# Antibody edits at the interface with a DUF2703 domain-containing protein

The target is a DUF2703 domain-containing protein from Chloroflexota.

Target sequence: MEVTMVLTELGKKYHDDIRKLLRESLAEAGLPDQPVEETMIRNDEEALPTKCLGSPTIRIDGFDVEYMEREPDERSAGVRYFNTMAGWKPIPEKGMLVRALQRAKERDQGK

Starting antibody Fv: VH: EVQLQQSGPELEKPGASVKISCKASGYTFTNYMMNWVKQSNGKSLEWIGNINLLKDEISYNQKFKGRATLTVDKSSSTAYMQLKSLTSEDSAVYYCARGHILRVILDYWGQGTTLTVSS VL: DIQMTQSPASLSASVGETVTITCRASKNVDIILAWYQQKQGKSPQLLVYNADQLAEGVPSRFSGSGSGTQFSLKINSLQPEDFGSYYCQHFGGDTSTFGGGTKLEIK

The two are predicted to dock like this:
């Protein structure tokens, strides 16, 4: 399993909360020791090669945790919003992350 | 060159229904939200609702639930807003507006469709 | 429900002046606030998103600021094309809310 996270300078206000949430989600999914490959970018030019959707972009085995294979093709170094049960937020819900991790665990077991 | 082209002006009587179209071009239609906004008396803006085409989810402003219906035809990249049980208070300019799901904004707007409801 | 209160409702200014328009949210909306410009007889256009980010092609004389419940749009060195109406917007949950608007008129 590969877990990657792209963070951006414009999203810096939320970085600590996002990191904490991802560690908590990994622990809840039974993966407390799973490495996270973190990349920091500064601008839209760096968003193209990193495929950044905005801060944060969290992918598990290459799939975005919110949109999966239906990921938008636009790239941005700005703040990204997630459609959560509590409204649009710049930080995903734990349930979104845990579900994405559980799906990836099931794929690895079937492979 | 994102463009949103709306259908022309509508004149209706109270109690009737109207369906306004919004044809999108210059972008991948299914990667965005389509929003509808009412402007009364050239000033007040009210959000009617949207369709998130990536998630196939529809949301309505509570004020318009039961009277407004939002639909799309993905093959023609066209969105529709139907409003039923019209009253004179529905006389307004109606806009479609593309919603950017990553930034949650209305980045491109149609030209507007004027609806007049009079007895 | 979140209410957005804009002030002033109207404003007269001369070309070259600097003006500030404010928007107050009834609840904390973090930075999820946008500003739109609408010129007479035209559709609204996005100016600012995430409270302080300029949209593509917007001149640098425009700036947004604020977070939580208090937000401002500042226009430096007003140009003739800047006169019109301005609206703030918050998009939260299942709904979106616009401010009442500010009409900026030439003095």
């Amino acid at each position: 399993m590969e877990v990657t996270m792209v963070l951006t300078e414009l999203g810096k206000k939320y970085h600590d909360d996002i990191r904490k949430l991802l560690r908590e989600s990994l622990a809840e999914a039974g993966l407390p020791d799973q490495p996270v490959e973190e990349t920091m970018i500064r601008n839209d030019e760096e968003a193209l090669p990193t495929k950044c959707l905005g801060s944060p972009t969290i992918r598990i085995d290459g799939f975005d945790v919110e949109y999966m294979e239906r990921e938008p093709d636009e790239r941005s170094a700005g703040v990204r919003y997630f459609n959560t049960m509590a409204g649009w937020k710049p930080i995903p819900e734990k349930g979104m992350l845990v579900r994405a991790l559980q799906r990836a665990k099931e794929r690895d077991q079937g492979k | 060159e994102v463009q949103l082209q709306q259908s022309g002006p509508e004149l209706e009587k109270p109690g009737a229904s109207v369906k306004i179209s919004c044809k999108a071009s210059g972008y991948t239609f299914t990667n965005y939200m389509m929003n509808w906004v009412k402007q009364s008396n050239g000033k007040s803006l009210e959000w009617i609702g949207n369709i998130n085409l990536l998630k196939d989810e529809i949301s309505y402003n509570q004020k318009f639930k039961g009277r407004a219906t939002l639909t799309v035809d993905k093959s023609s990249s066209t969105a529709y807003m139907q409003l039923k049980s019209l009253t004179s208070e529905d006389s307004a300019v109606y806009y479609c507006a593309r919603g950017h799901i990553l930034r949650v904004i209305l980045d491109y707007w149609g030209q507007g469709t004027t609806l007049t409801v009079s007895s | 429900d979140i209410q957005m209160t804009q002030s002033p409702a109207s404003l007269s200014a001369s070309v070259g002046e600097t003006v500030t328009i404010t928007c107050r949210a009834s609840k904390n909306v973090d930075i999820i606030l946008a500003w739109y410009q609408q010129k007479q007889g035209k559709s609204p256009q996005l100016l600012v998103y995430n409270a302080d980010q300029l949209a593509e092609g917007v001149p640098s004389r425009f700036s947004g600021s604020g977070s939580g419940t208090q937000f401002s749009l500042k226009i430096n060195s007003l140009q003739p094309e800047d006169f019109g109406s301005y609206y703030c917007q918050h998009f939260g949950g299942d709904t979106s809310t616009f401010g009442g608007g500010t009409k900026l008129e030439i003095k």

All structures and binding effects described here are computed, and none is measured.

## The heavy-chain loops around Y67, R70 and P72

H:L102→F makes predicted binding no different, so the starting design remains the current lead. (H: and L: mark the antibody's heavy and light chains, target residues have no prefix, and each chain is numbered sequentially.) In CDR-H3, the leucine rests against L53, P72 and R80 and forms a backbone-to-backbone hydrogen bond with Y81. Phenylalanine preserves these contacts and adds Y67, while H:H100 loses its packing against E74. The site appears to accept either hydrophobic side chain.

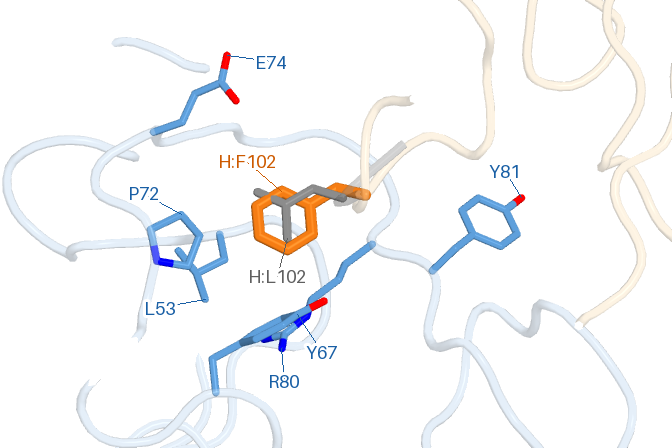
H:L102→F, with the old side chain in gray, the new one in orange, and target residues L53, Y67, P72, E74, R80 and Y81 in blue. Throughout, dashed lines are the polar contacts of just the one model drawn; the text goes by what most predictions agree on, which may be fewer bonds.

Introducing H:N31→S into the binder keeps its predicted affinity about the same, and the edit is set aside. This CDR-H1 asparagine only grazes D73 and serine finds no lasting partner, so little changes at the interface.

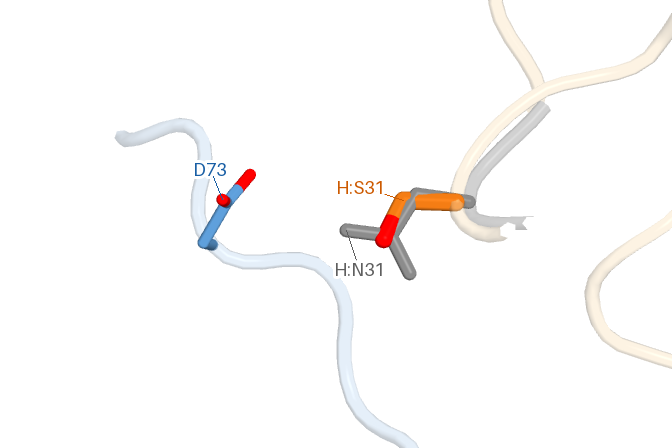
H:N31→S beside target residue D73.

H:L54→F is predicted to bind more tightly than the current lead and is carried forward. Both CDR-H2 side chains lie against Y67 and R70, where an aromatic ring may better match the flat phenol and guanidinium groups. The gain comes despite the loss of a backbone hydrogen bond to R70 and of some light-chain packing against Y14 and Y81.

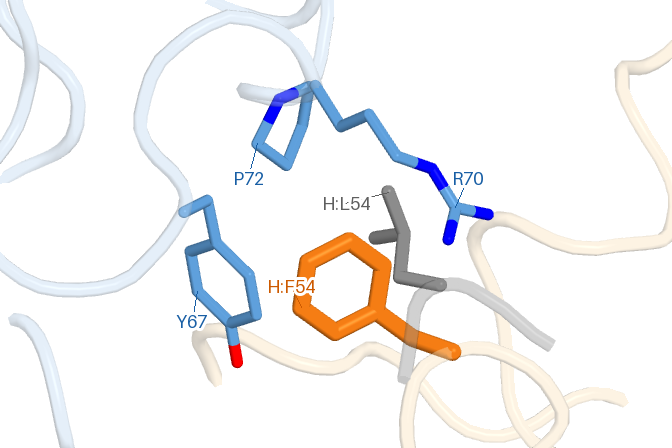
H:L54→F with target residues Y67, R70 and P72.

The H:T30→R mutant shows essentially unchanged binding in the model and is not retained. The CDR-H1 threonine's hydrogen bonds to R70 give way to a positive charge close to that arginine. The exchange looks unfavorable, and the contacts do not explain why it is tolerated.

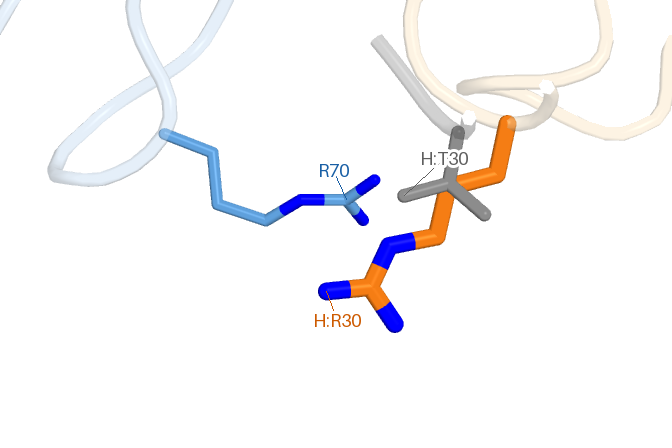
H:T30→R beside target residue R70.

## CDR-H3 and the surrounding loops

Together, H:H100→D and L:G92→S make predicted binding weaker, and neither is kept. In the current lead, the CDR-H3 histidine packs against and hydrogen-bonds to E74, while the CDR-L3 glycine merely brushes W88. The mutant cannot be placed reliably on the target. Repulsion between aspartate and E74 is a plausible cause, although the serine's effect cannot be separated from it.

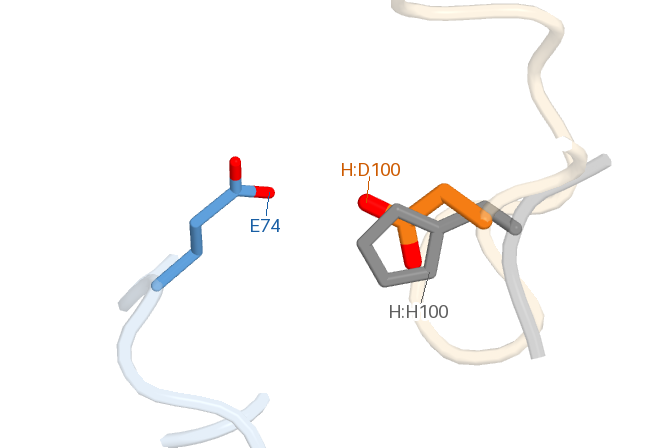
H:H100→D beside target residue E74.

Introducing H:K55→L and H:R103→G sharply lowers predicted affinity, and both are discarded. The CDR-H2 lysine hydrogen-bonds to the backbone of N83, and the CDR-H3 arginine to that of L53. Neither replacement has a side chain capable of such bonds, and glycine may also loosen its loop. The mutant's binding geometry is uncertain, however, and the loss cannot be assigned to either edit.

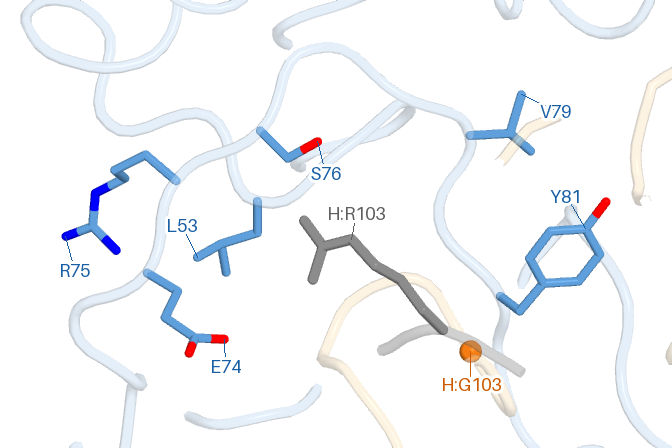
H:R103→G with target residues L53, E74, R75, S76, V79 and Y81.

L:Q53→K is predicted to be about indistinguishable from the current lead, which stays as it is. The CDR-L2 glutamine touches L10, whereas lysine also reaches G78 and forms a salt bridge with D44. Nearby, L:Y49 gains a hydrogen bond to S76 and L:N50 packs against V79. The contacts alone do not explain why these additions bring no clear benefit.

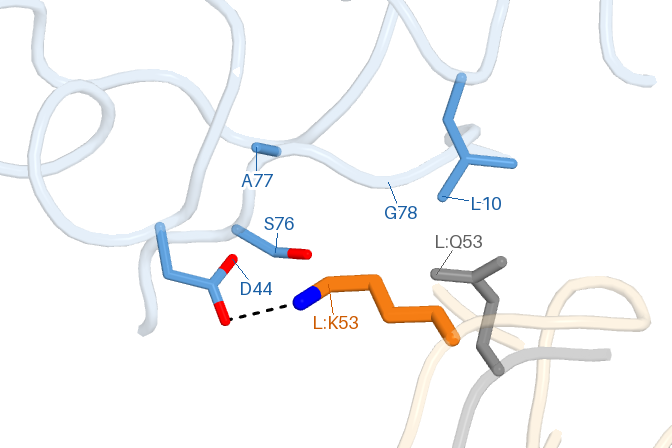
L:Q53→K with target residues L10, D44, S76, A77 and G78.

The mutant combining H:H100→N and H:I101→L shows better predicted binding and becomes the current lead. Asparagine gives up histidine's packing against E74 but keeps the hydrogen bond and, unlike aspartate, brings no negative charge. At H:101, leucine still touches Y67 and trades P72 for W88, while the backbone hydrogen bond to Y67 disappears. Either CDR-H3 edit, or both, could account for the gain.

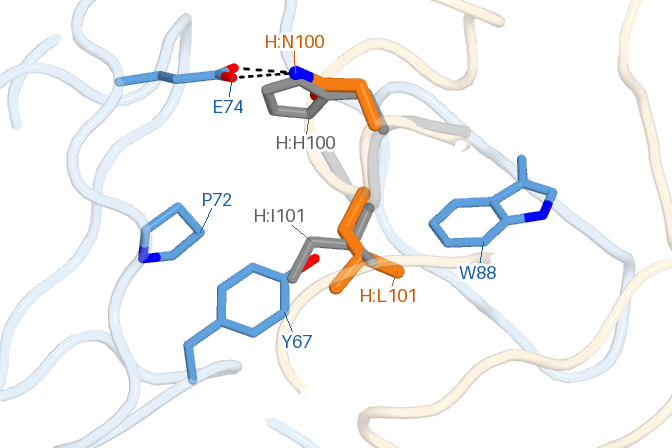
H:H100→N and H:I101→L with target residues Y67, P72, E74 and W88.

H:L101→F makes modelled binding weaker, so leucine stays. Both residues contact Y67 and W88, so a change of partners does not explain the result. The larger, more rigid ring may fit less comfortably against these aromatic side chains.

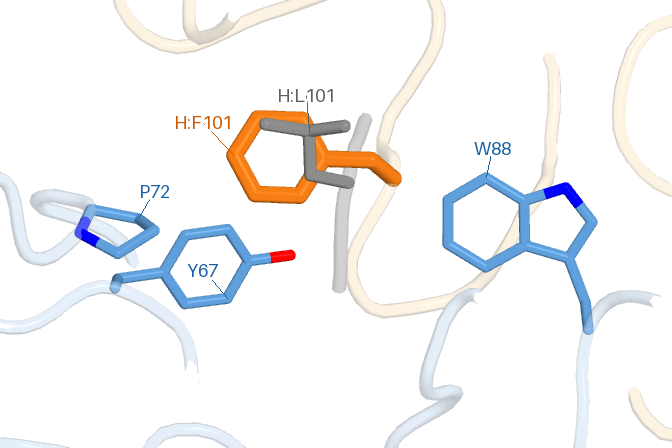
H:L101→F with target residues Y67, P72 and W88.

Introducing H:K55→Y and L:D94→L raises predicted affinity, and both edits are carried forward. Lysine's contacts with N83 are replaced by a tyrosine that packs against and hydrogen-bonds to E66. H:F54 also reaches E66, and hydrogen bonds form between H:N31 and R70 and between L:G92 and W88, although CDR-H3 loses some packing against Y67 and P72. Position L:94, in CDR-L3, has no persistent target contact before or after. Tyrosine is thus the more visible candidate, but an indirect benefit from replacing the aspartate remains possible.

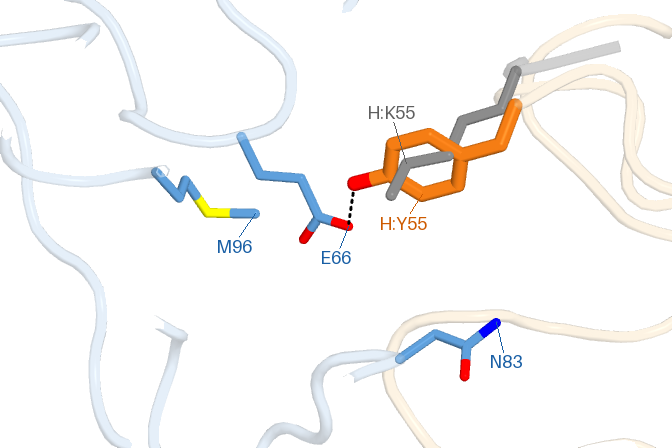
H:K55→Y with target residues E66, N83 and M96.

## CDR-L2 beside L10, D44 and V79

L:Q53→K, made in this altered background, is predicted to bind more tightly than the current lead and is adopted. Here glutamine only skims L10, while lysine lies along L10, A77 and G78 and again pairs with D44. L:I31 gains contact with L10, and L:Y49 and L:N50 hydrogen-bond to S76 and the V79 backbone, respectively, as the bond between L:G92 and W88 is lost. Lysine's aliphatic stem and charged tip seem suited to a nonpolar patch beside an acid. Since the same edit is neutral in the earlier background, its value apparently depends on the rest of the interface.

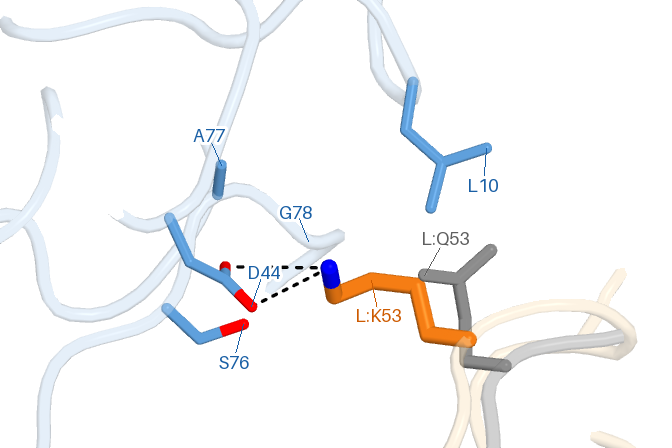
L:Q53→K among target residues L10, D44, S76, A77 and G78.

The L:N50→L mutant shows far poorer predicted binding and is dropped. Asparagine packs against V79 and hydrogen-bonds to its backbone, whereas leucine, whose side chain cannot form that bond, contacts Y81 instead. The heavy chain also loses the packing of H:Y55 against E66, the hydrogen bond from H:E57 to N83, and the salt bridge from H:R98 to E74. This suggests that the small polar residue helps position the whole Fv.

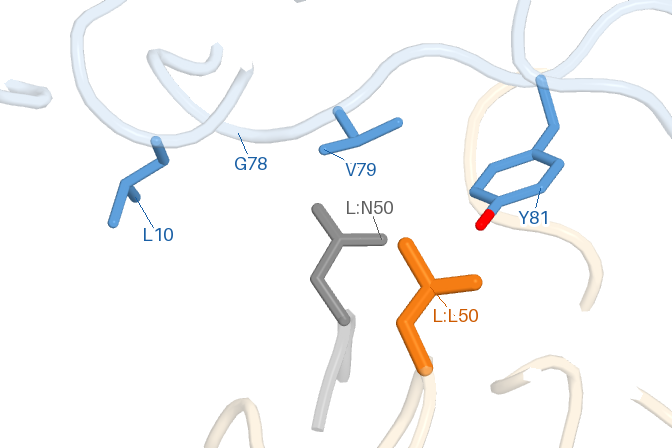
L:N50→L with target residues L10, G78, V79 and Y81.

## The aromatic surface of Y81 and W88

L:I32→L makes predicted binding stronger and joins the current lead. The CDR-L1 isoleucine touches Y81 and W88. Leucine relinquishes W88 but keeps Y81 and adds a hydrogen bond to it through its own backbone, while H:Y32 gains packing and a hydrogen bond with E74. Moving the side-chain branch away from the backbone may let the loop settle more favorably.

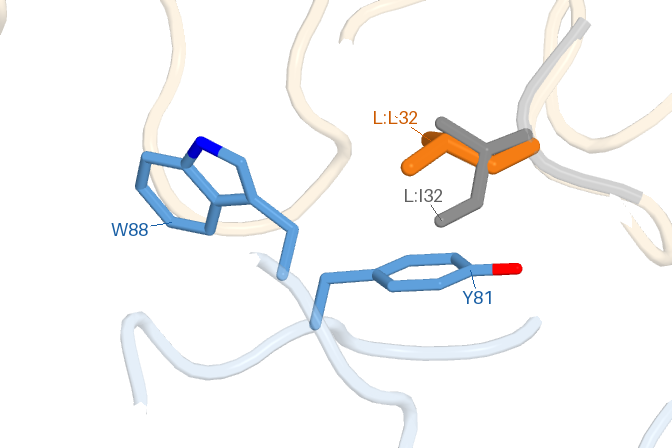
L:I32→L with target residues Y81 and W88.

Introducing H:F54→V and L:L32→R greatly lowers predicted affinity, and the pair is rejected. Valine maintains none of the ring's contacts with E66, Y67 and R70, and neighboring H:Y55 shifts its packing from E66 to N83. Arginine still lies against Y81 and bonds to the W88 backbone, but the hydrogen bond to Y81 is gone. Lost CDR-H2 packing and a new charge in CDR-L1 could both contribute.

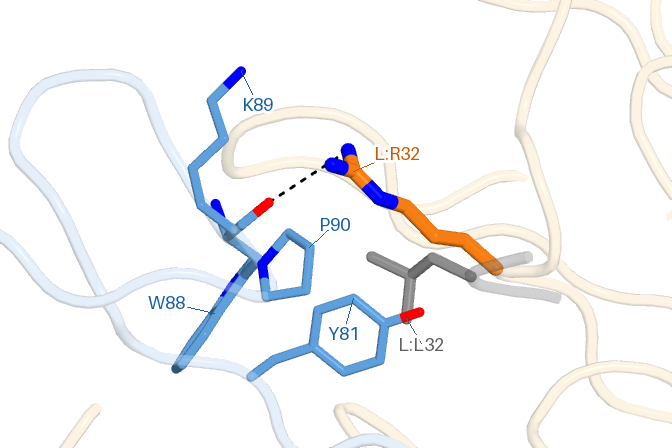
L:L32→R with target residues Y81, W88, K89 and P90.

H:V104→I is predicted to bind more loosely than the current lead, so valine is kept. Both CDR-H3 residues rest against Y81 and W88. With isoleucine, L:L94 gains contact with W88, but H:Y32 loses its packing and hydrogen bond with E74. The slightly greater bulk may shift the binder enough to disturb that site.

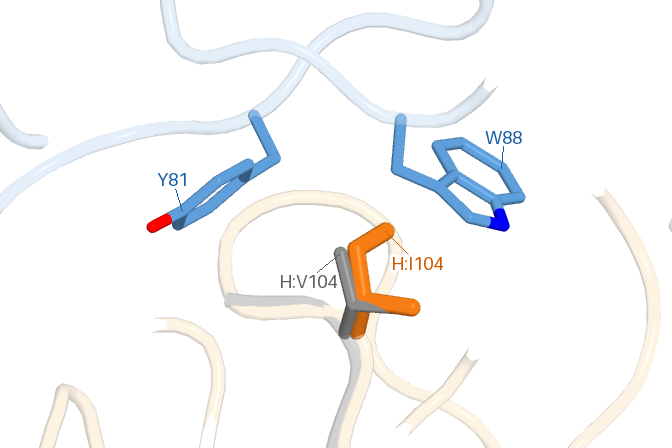
H:V104→I with target residues Y81 and W88.

## The interface as a whole

The best design overall carries H:L54→F, H:K55→Y, H:H100→N, H:I101→L, L:I32→L, L:Q53→K and L:D94→L. It is predicted to bind far better than the starting Fv, and its interface is modelled with confidence.

Final sequence: VH: EVQLQQSGPELEKPGASVKISCKASGYTFTNYMMNWVKQSNGKSLEWIGNINLFYDEISYNQKFKGRATLTVDKSSSTAYMQLKSLTSEDSAVYYCARGNLLRVILDYWGQGTTLTVSS VL: DIQMTQSPASLSASVGETVTITCRASKNVDILLAWYQQKQGKSPQLLVYNADKLAEGVPSRFSGSGSGTQFSLKINSLQPEDFGSYYCQHFGGLTSTFGGGTKLEIK

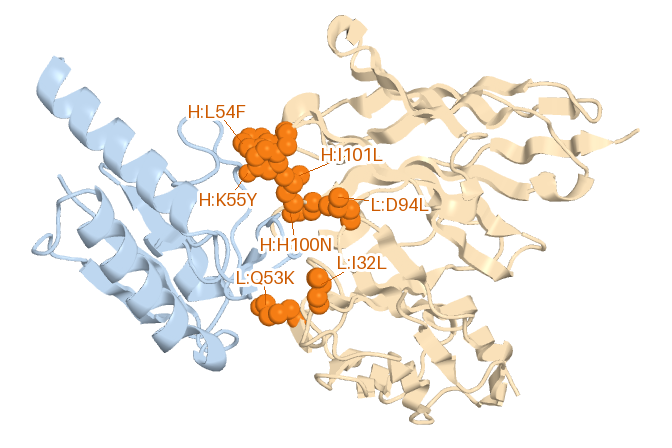
The final complex, with the target in pale blue, the binder in pale orange, and side chains that differ from the start as orange spheres.

The predictions favor moderately sized aliphatic residues against Y81 and W88, with leucine at H:101 and L:32 and valine at H:104. Position H:102 pairs its backbone with Y81 and accepts leucine or phenylalanine. The surface of E66, Y67 and R70 favors an aromatic ring at H:54 and, on the evidence of a paired edit, tyrosine at H:55.

Around this core, the favored polar residues are asparagine at L:50 for the V79 backbone and, in the final background, lysine at L:53 for D44. H:Y32 and H:R98 engage E74, and H:R103 bonds to the L53 backbone.

The predictions disfavor extra bulk at H:101 or H:104 and leucine at L:50. Paired edits argue, less decisively, against an acid at H:100, a short side chain at H:54, arginine at L:32, and removing the hydrogen-bonding side chains at H:55 and H:103.